Antibody Fv designs against a Clostridium DUF3885 domain-containing protein

The target was a DUF3885 domain-containing protein from Clostridium: MTVNQFKEDTITNDLSFFYRDKEYFIFLLNDGYHVGQYDDESNEKVFGKYKDIDKNFNDMIENWFIEDKLLKNIINEIKINY

The starting Fv, with heavy (HC) and light (LC) chains each numbered sequentially: VH: DVQLQESGPSLVKPSQTLSLTCSVTGDSGHPGFGSWIRKFPGNRLEYMGYVLLFGKTDYNPSLKSRISITRDTSKNQYYLDLNSVTTEDTATYYCANFRRHYWGQGTLVTVSA VL: DIVLTQSPATLSVTPGNSVSLSCRASQSVNNFLHWYQQKSHESPRLLIKYARYRLSGIPSRFSGSGSGTDFTLSINSVETEDFGMYFCQQRDQGGPTFGGGTKLEIK

Modelled complex:
């Protein structure tokens, strides 16, 4: 999937996805992207320092590490559970 | 598919606490967060609040003094408690999941002496 | 509180024709404006998020536009299944609020 398709999915859906054997979530709320791992509260983050959905999305994919890899580098490896 | 169903009393007396349960079933695996919305007679909708995956809440300021939304992840349920109800709280109450993508069928609660 | 004013209150249309529903906010909500549909005896259904993003499974005849204070939901070639209530909702500030609704009915 393209990065633009992924971005629209994060806007039009509350996503969960699998990367390897763990499940993660992306919820776009009024104060930005709330993301994390379902079974680990300590990994919850909010990407919401901008008033711009596109800027918050770019911040999320460029700065959210999942098992030592940036989200932007694994978009083709995740399996989305809509 | 995710399915939500509200349950609780259909009649509550003034000054009592209205307590409702939202049961979540389906293939999502994790109910994420739950929210409550109500529809008054005359078709006015009011957002009540939500509870996030790890217990953080956000309430409509107009209800903040008397609302509590909680969850039990082991049962895939979340709950609404609305204290000190009056006849003006008569409404159809809906639970919703994943930012209102999935809604329950709604339950009419009448507040009457 | 941000007041959302929907107009018209009732809109009568013959199936096959196109309509536009208006939502006006008392102050800017940027693009944090959402559209819901509620048919008789059904729960509300979210159609459009953030003024223009149609949700998966929503027919392409539905579209949204606008920003700031003036928003439009358009339905091209209304079908009989589209009759019901339509609500706008804002979530920008002051707690979420809904508009009073527009009833779409058969002419």
């Amino acid at each position: 999937m393209t990065v633009n398709q992924f971005k629209e999915d994060t806007i039009t859906n509350d996503l969960s996805f699998f990367y390897r054997d763990k499940e993660y979530f992306i919820f776009l709320l009024n104060d930005g992207y709330h993301v994390g791992q379902y079974d680990d509260e300590s990994n919850e983050k909010v990407f919401g320092k901008y008033k711009d959905i596109d800027k918050n999305f770019n911040d999320m994919i460029e700065n959210w590490f999942i098992e030592d890899k940036l989200l932007k580098n694994i978009i083709n490896e995740i399996k989305i559970n809509y | 598919d995710v399915q939500l169903q509200e349950s609780g009393p259909s009649l509550v007396k003034p000054s009592q606490t209205l307590s409702l349960t939202c049961s979540v079933t389906g293939d999502s695996g994790h109910p994420g967060f739950g929210s409550w919305i109500r529809k008054f007679p005359g078709n006015r909708l009011e957002y009540m609040g939500y509870v996030l995956l790890f217990g953080k809440t956000d309430y409509n300021p107009s209800l903040k003094s008397r609302i509590s939304i909680t969850r039990d992840t082991s049962k895939n349920q979340y709950y609404l408690d609305l204290n000190s109800v009056t006849t003006e709280d008569t409404a159809t109450y809906y639970c919703a999941n994943f930012r209102r993508h999935y809604w329950g069928q709604g339950t009419l609660v009448t507040v009457s002496a | 509180d941000i007041v959302l004013t929907q107009s018209p209150a009732t809109l009568s249309v013959t199936p096959g024709n196109s309509v536009s529903l208006s939502c006006r906010a008392s102050q800017s909500v940027n693009n944090f404006l959402h559209w819901y549909q509620q048919k008789s005896h059904e729960s509300p259904r979210l159609l459009i998020k953030y003024a223009r993003y149609r949700l998966s499974g929503i027919p392409s005849r539905f579209s949204g536009s606008g920003s700031g204070t003036d928003f439009t939901l358009s339905i091209n070639s209304v079908e009989t299944e589209d009759f019901g209530m339509y609500f706008c909702q804002q979530r920008d500030q002051g707690g979420p609020t809904f508009g009073g609704g527009t009833k779409l009915e058969i002419k």

All structures and binding effects here were computed, not measured.

The first trial, HC G32→L, replaced a glycine that grazed target F27. The call was no predicted difference, and the starting design remained the parent. Leucine lay against target D14, F27 and Y38, but the added contact brought no evident benefit.

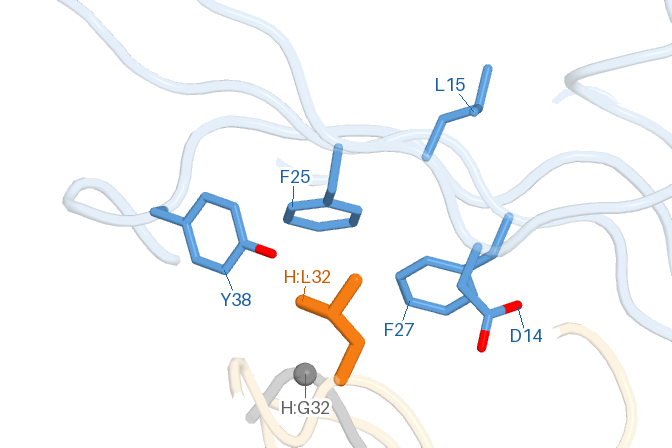
HC G32→L, old residue gray and new orange, with target D14, F27 and Y38 in blue. In every panel, a dashed line is a polar contact in that particular model; the text follows the consensus of the predictions, so the two can differ.

Next came HC F54→M + LC Y53→V, replacing rings that rested on target F25 and E41 and on target I11, respectively. The pair hurt predicted binding and was dropped. No reliable pose emerged, so lost aromatic packing was only a possible cause.

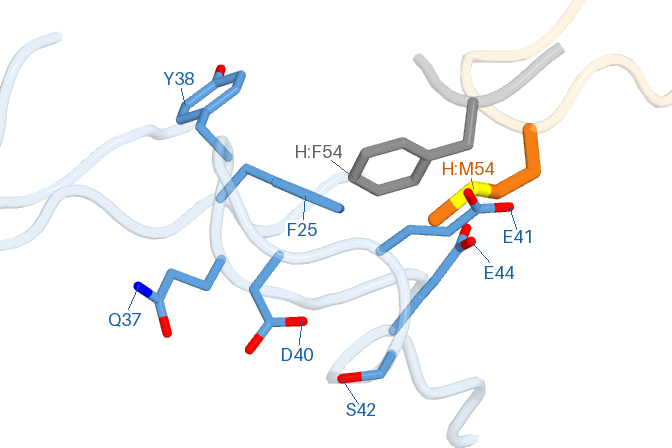
HC F54→M overlaid on the parent's pose, near target F25, Y38 and E41.

HC F54→L + HC R99→H changed the same phenylalanine and an arginine that touched target D14 and L29, its backbone hydrogen-bonding to D14. In prediction, the set underperformed the parent. It could not be placed with confidence, leaving the loss unexplained.

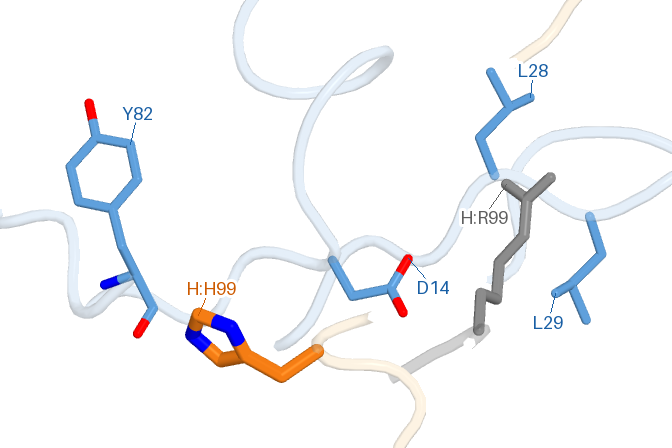
HC R99→H overlaid on the parent's pose, near target D14 and L29.

HC L52→V + HC R99→P altered that arginine and a leucine lying on target L29. The computed call was about even, and the parent stayed. Proline met target D14, F27 and L29 without the hydrogen bond, while valine lost L29. Gains and losses may have cancelled.

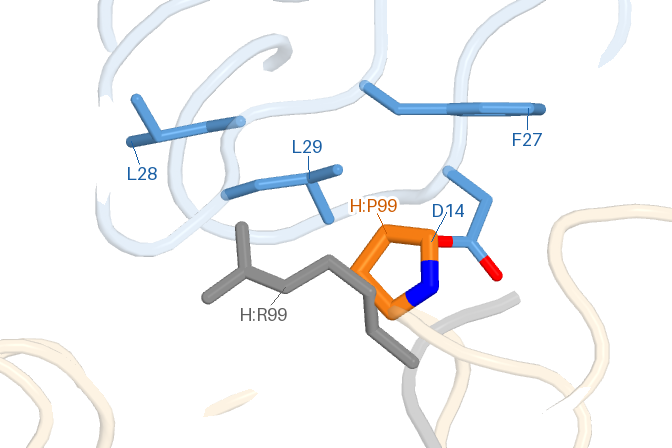
HC R99→P with target D14, F27 and L29.

HC R99→S changed only the arginine beside target D14 and L29. It helped predicted binding and became the parent. Serine kept the backbone bond to D14 and settled against target N13, while the HC F98 backbone also bonded to D14. A small side chain probably let this CDR-H3 backbone sit better against the aspartate.

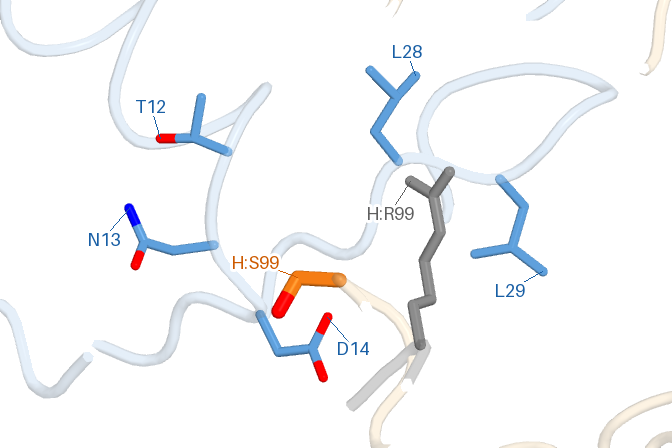
HC R99→S with target N13 and D14.

In HC G29→R + HC H30→K + LC R91→A, the glycine had no stable partner, the histidine brushed target S16 and Y38, and the arginine leaned on target N30. The set outperformed the parent in prediction and was kept. Lysine formed a salt bridge with target E23 and lay along Y38, while the new arginine skimmed target E23 and N81. Alanine's backbone bonded to target N30, which LC F32 now touched too. Charge pairing plausibly helped, though no mutation was isolated.

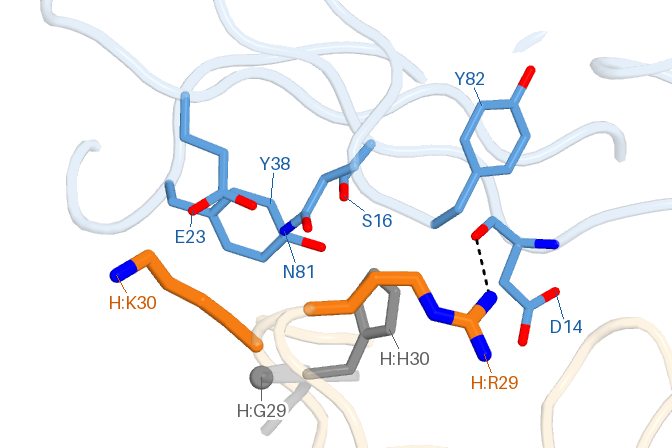
HC H30→K and HC G29→R with target E23, Y38 and N81.

HC F54→N + LC R52→K + LC L55→Y replaced a ring contacting target F25, D40, E41 and E44, an unengaged arginine, and a leucine grazing target T12. The predicted call was worse. Asparagine kept only a backbone bond to target E44, lysine stayed unengaged, and tyrosine covered T12. Losing the ring's packing and the HC F98 bond to target D14 may have outweighed a new salt bridge between HC R71 and target E41.

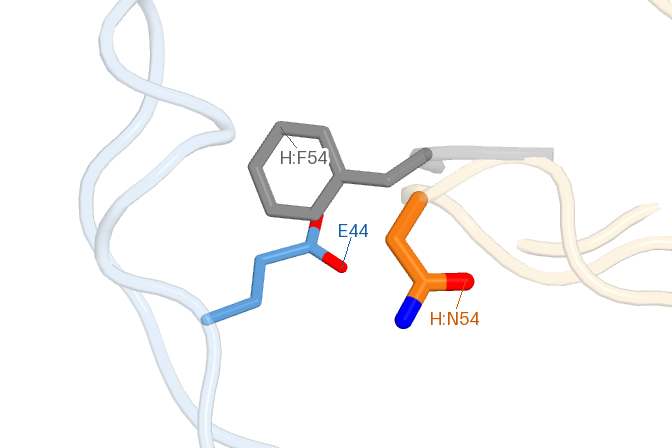
HC F54→N near target E44, with the parent overlaid on the new pose.

Next was HC L53→F + LC Y50→W + LC D92→R. The leucine sat on target F25 and Y38, the tyrosine on target I11, L28 and I53, and the aspartate paired with target K51. The set hurt predicted binding and was discarded. Phenylalanine lost F25, tryptophan traded I11 for target L29, and the charge reversal removed the salt bridge. Any of these could have contributed.

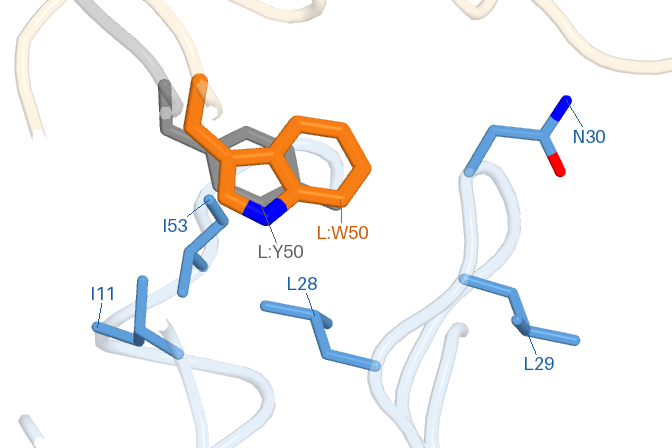
LC Y50→W with target I11, L28, L29 and I53.

HC F33→V + LC Q93→T replaced a ring on target D14 and F27 and a glutamine without lasting contact. The pair outranked the parent computationally and succeeded it. Valine fitted against target F27 and L29 with a backbone bond to D14, the HC P31 backbone bonded to target Y38, and threonine just reached target K51. The smaller hydrophobic residue may have let CDR-H1 settle closer.

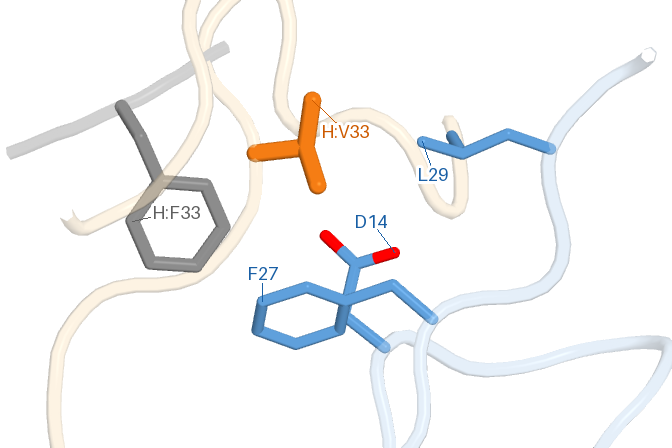
HC F33→V near target D14, F27 and L29, with the parent overlaid on the new pose.

HC L52→V + HC F54→I + HC S99→T + LC Y53→G changed residues touching, in order, target L29 and H34; F25 and E41; N13 and D14; and E8, I11 and I53. The predicted call was far worse. Threonine still bonded to D14, but valine made only glancing contact, isoleucine left F25 for target E44, and glycine gave up the tyrosine's packing. Losses across both chains probably added up.

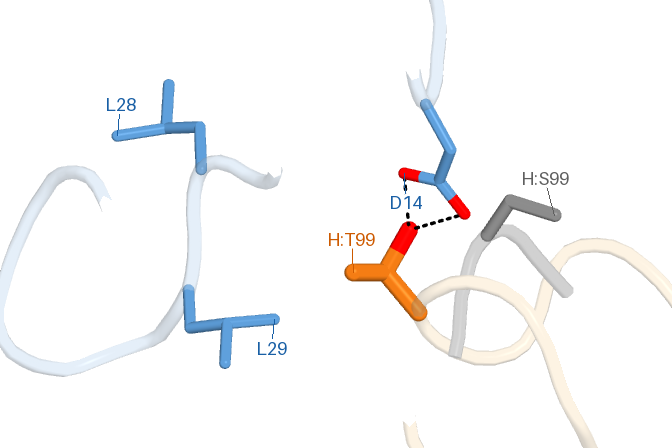
HC S99→T near target D14 and L29, with the parent overlaid on the new pose.

Then came HC Y50→L + HC F54→L + LC T93→V. The tyrosine rested on target L29, the phenylalanine on target F25 and E41, and the threonine grazed target K51. Predicted binding suffered greatly. HC L50 scarcely reached L29, HC L54 exchanged F25 for target E44, and valine found no partner. Leucine seemingly lacked the reach and flat face of the rings.

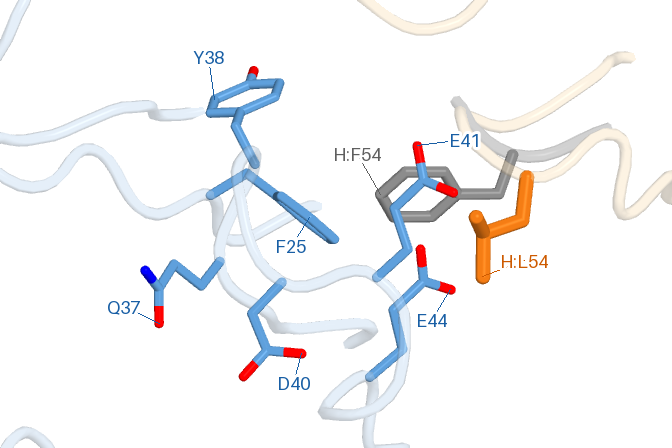
HC F54→L with target F25, E41 and E44.

HC V33→L + HC S99→Y + LC Y50→M altered the valine on target F27 and L29, the serine by target N13, and the tyrosine on target I11, L28 and I53. The set fell far below the parent in prediction. The new tyrosine bonded to the L28 backbone, but both HC positions lost their backbone bonds to target D14, leucine lost F27, and methionine lost L28. Extra bulk may have displaced the HC loops.

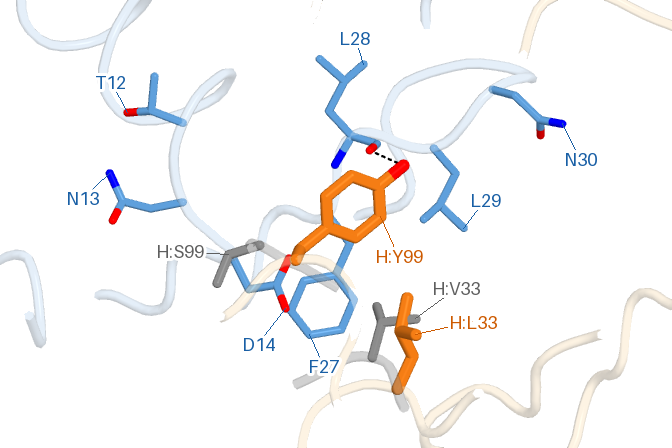
HC S99→Y and HC V33→L with target D14, F27, L28 and L29.

In HC L53→I + LC R54→L + LC D92→Y + LC G94→S, the leucine lay on target F25 and Y38, the arginine brushed target T12, the aspartate paired with target K51, and the glycine was unengaged. The predicted call was better, and all were carried forward. Tyrosine lay against K51 with a backbone hydrogen bond in place of the salt bridge, while the other positions' contacts were unchanged. The charge pair was apparently dispensable, but the source of the gain was unclear.

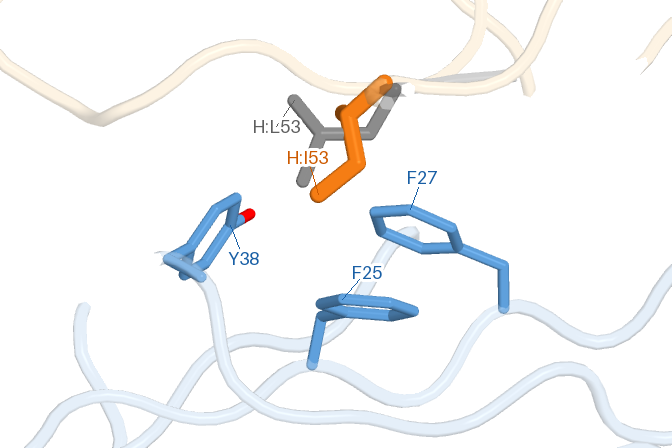
HC L53→I with target F25, F27 and Y38.

LC F32→Y + LC Y50→E involved one ring on target K51 and I53 and another on target I11, L28 and I53. The pair weakened predicted binding and was dropped. The new tyrosine bonded to the K51 backbone, but LC Y92 lost its own bond to K51, and glutamate lost L28. A carboxylate probably suited that hydrophobic patch poorly.

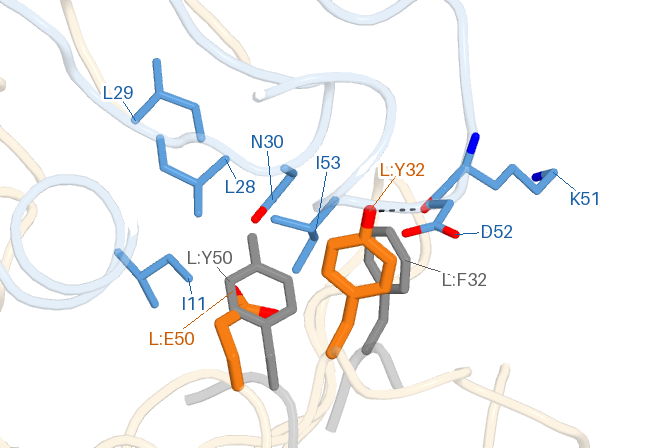
LC Y50→E and LC F32→Y with target I11, L28, K51 and I53.

HC V33→I + HC L52→R + HC F98→T changed residues that all touched target L29, the valine also meeting target F27. The set roughly matched the parent in prediction and was not kept. Isoleucine preserved valine's contacts, arginine hydrogen-bonded to target H34, and threonine only skimmed target D14. The new bond perhaps offset reduced packing on L29.

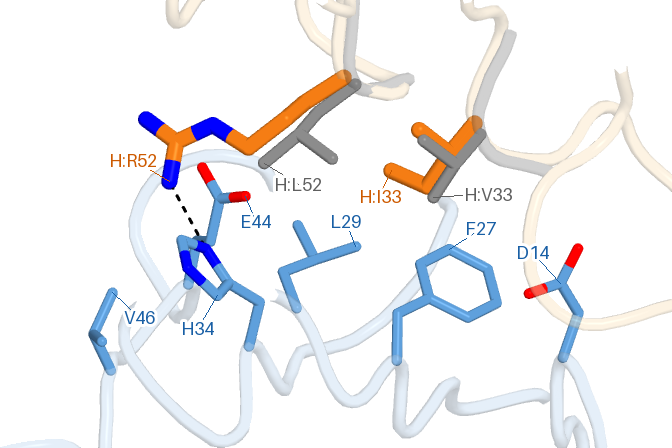
HC L52→R and HC V33→I with target F27, L29 and H34.

HC G32→D + HC L52→I + LC F32→M replaced the glycine grazing target F27, the leucine on target L29, and the ring on target K51 and I53. The computed call was worse. Isoleucine added target H34, but methionine lost I53, HC V33 lost L29, and aspartate merely brushed target F27 and Y38. Thinner hydrophobic packing was a plausible cause.

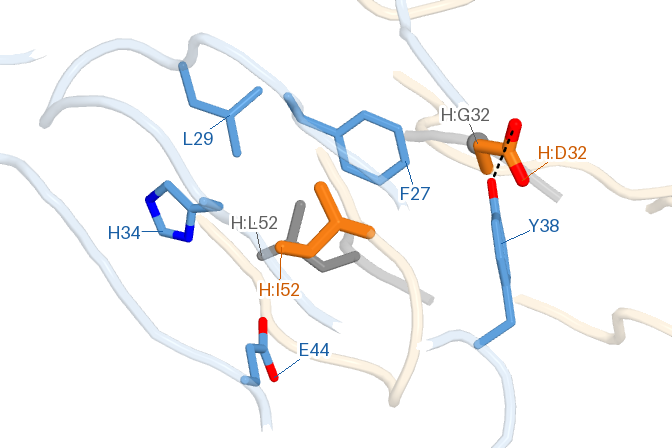
HC L52→I and HC G32→D with target F27, L29, H34 and Y38.

LC N30→S concerned an asparagine in faint contact with target K51. It left predicted binding about the same, and the parent stood. Serine touched K51 just as lightly, consistent with a mild polar swap at the interface's edge.

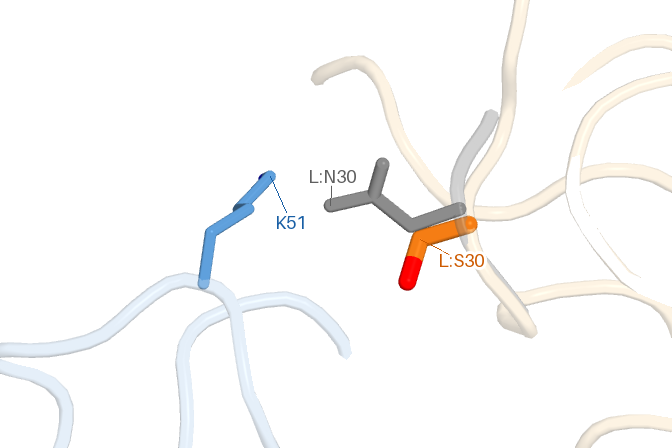
LC N30→S with target K51.

HC L52→E + HC D58→T replaced the leucine on target L29 and an aspartate with no persistent contact. The pair outperformed the parent in prediction and was adopted. Glutamate held L29 and hydrogen-bonded to target H34, despite the like charge of nearby target E44, which HC F54 now touched. Threonine stayed off the target. Combining that packing and bond, as valine, arginine and isoleucine had not, may have helped; so might removing the aspartate's charge.

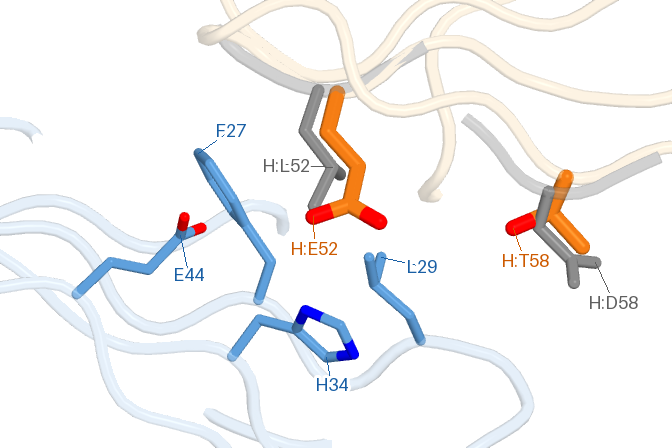
HC L52→E and HC D58→T with target L29, H34 and E44.

That design was the best overall, predicted to be far better than the start, with a confidently modelled interface: VH: DVQLQESGPSLVKPSQTLSLTCSVTGDSRKPGVGSWIRKFPGNRLEYMGYVEIFGKTTYNPSLKSRISITRDTSKNQYYLDLNSVTTEDTATYYCANFSRHYWGQGTLVTVSA VL: DIVLTQSPATLSVTPGNSVSLSCRASQSVNNFLHWYQQKSHESPRLLIKYARYLLSGIPSRFSGSGSGTDFTLSINSVETEDFGMYFCQQAYTSGPTFGGGTKLEIK

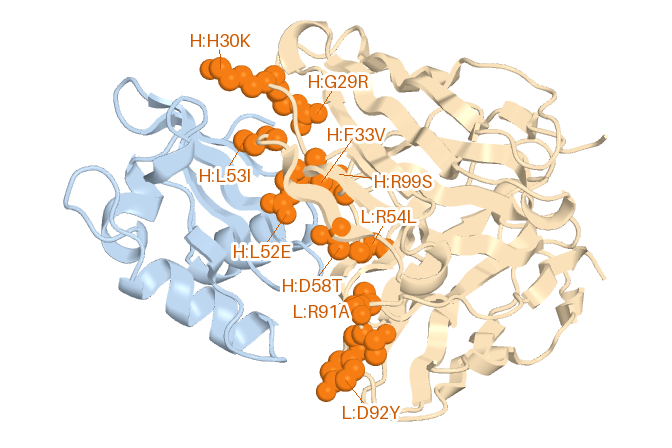
The final complex, target pale blue and binder pale orange, with side chains changed from the start as orange spheres.

The predictions favored aromatic rings on the target's hydrophobic patches: HC F54 on F25 and Y38, HC Y50 on L29, LC Y50 on I11, L28 and I53, LC Y53 on I11, and LC F32 on I53 and neighboring K51. They preferred compact residues nearby, with HC V33 on target F27 and L29, HC I53 on target F25 and Y38, and HC S99 bonding through its backbone to target D14. Only the serine's benefit was isolated. The favored polar contacts were HC K30 with target E23, HC E52 with target H34, and the LC Y92 backbone with target K51.

The predictions argued against replacing HC F54, LC Y50, LC Y53 or LC F32, since every set that did so lost, although always alongside other mutations. They also discouraged enlarging HC positions 33 and 99 together, or giving up ring packing for a new hydrogen bond.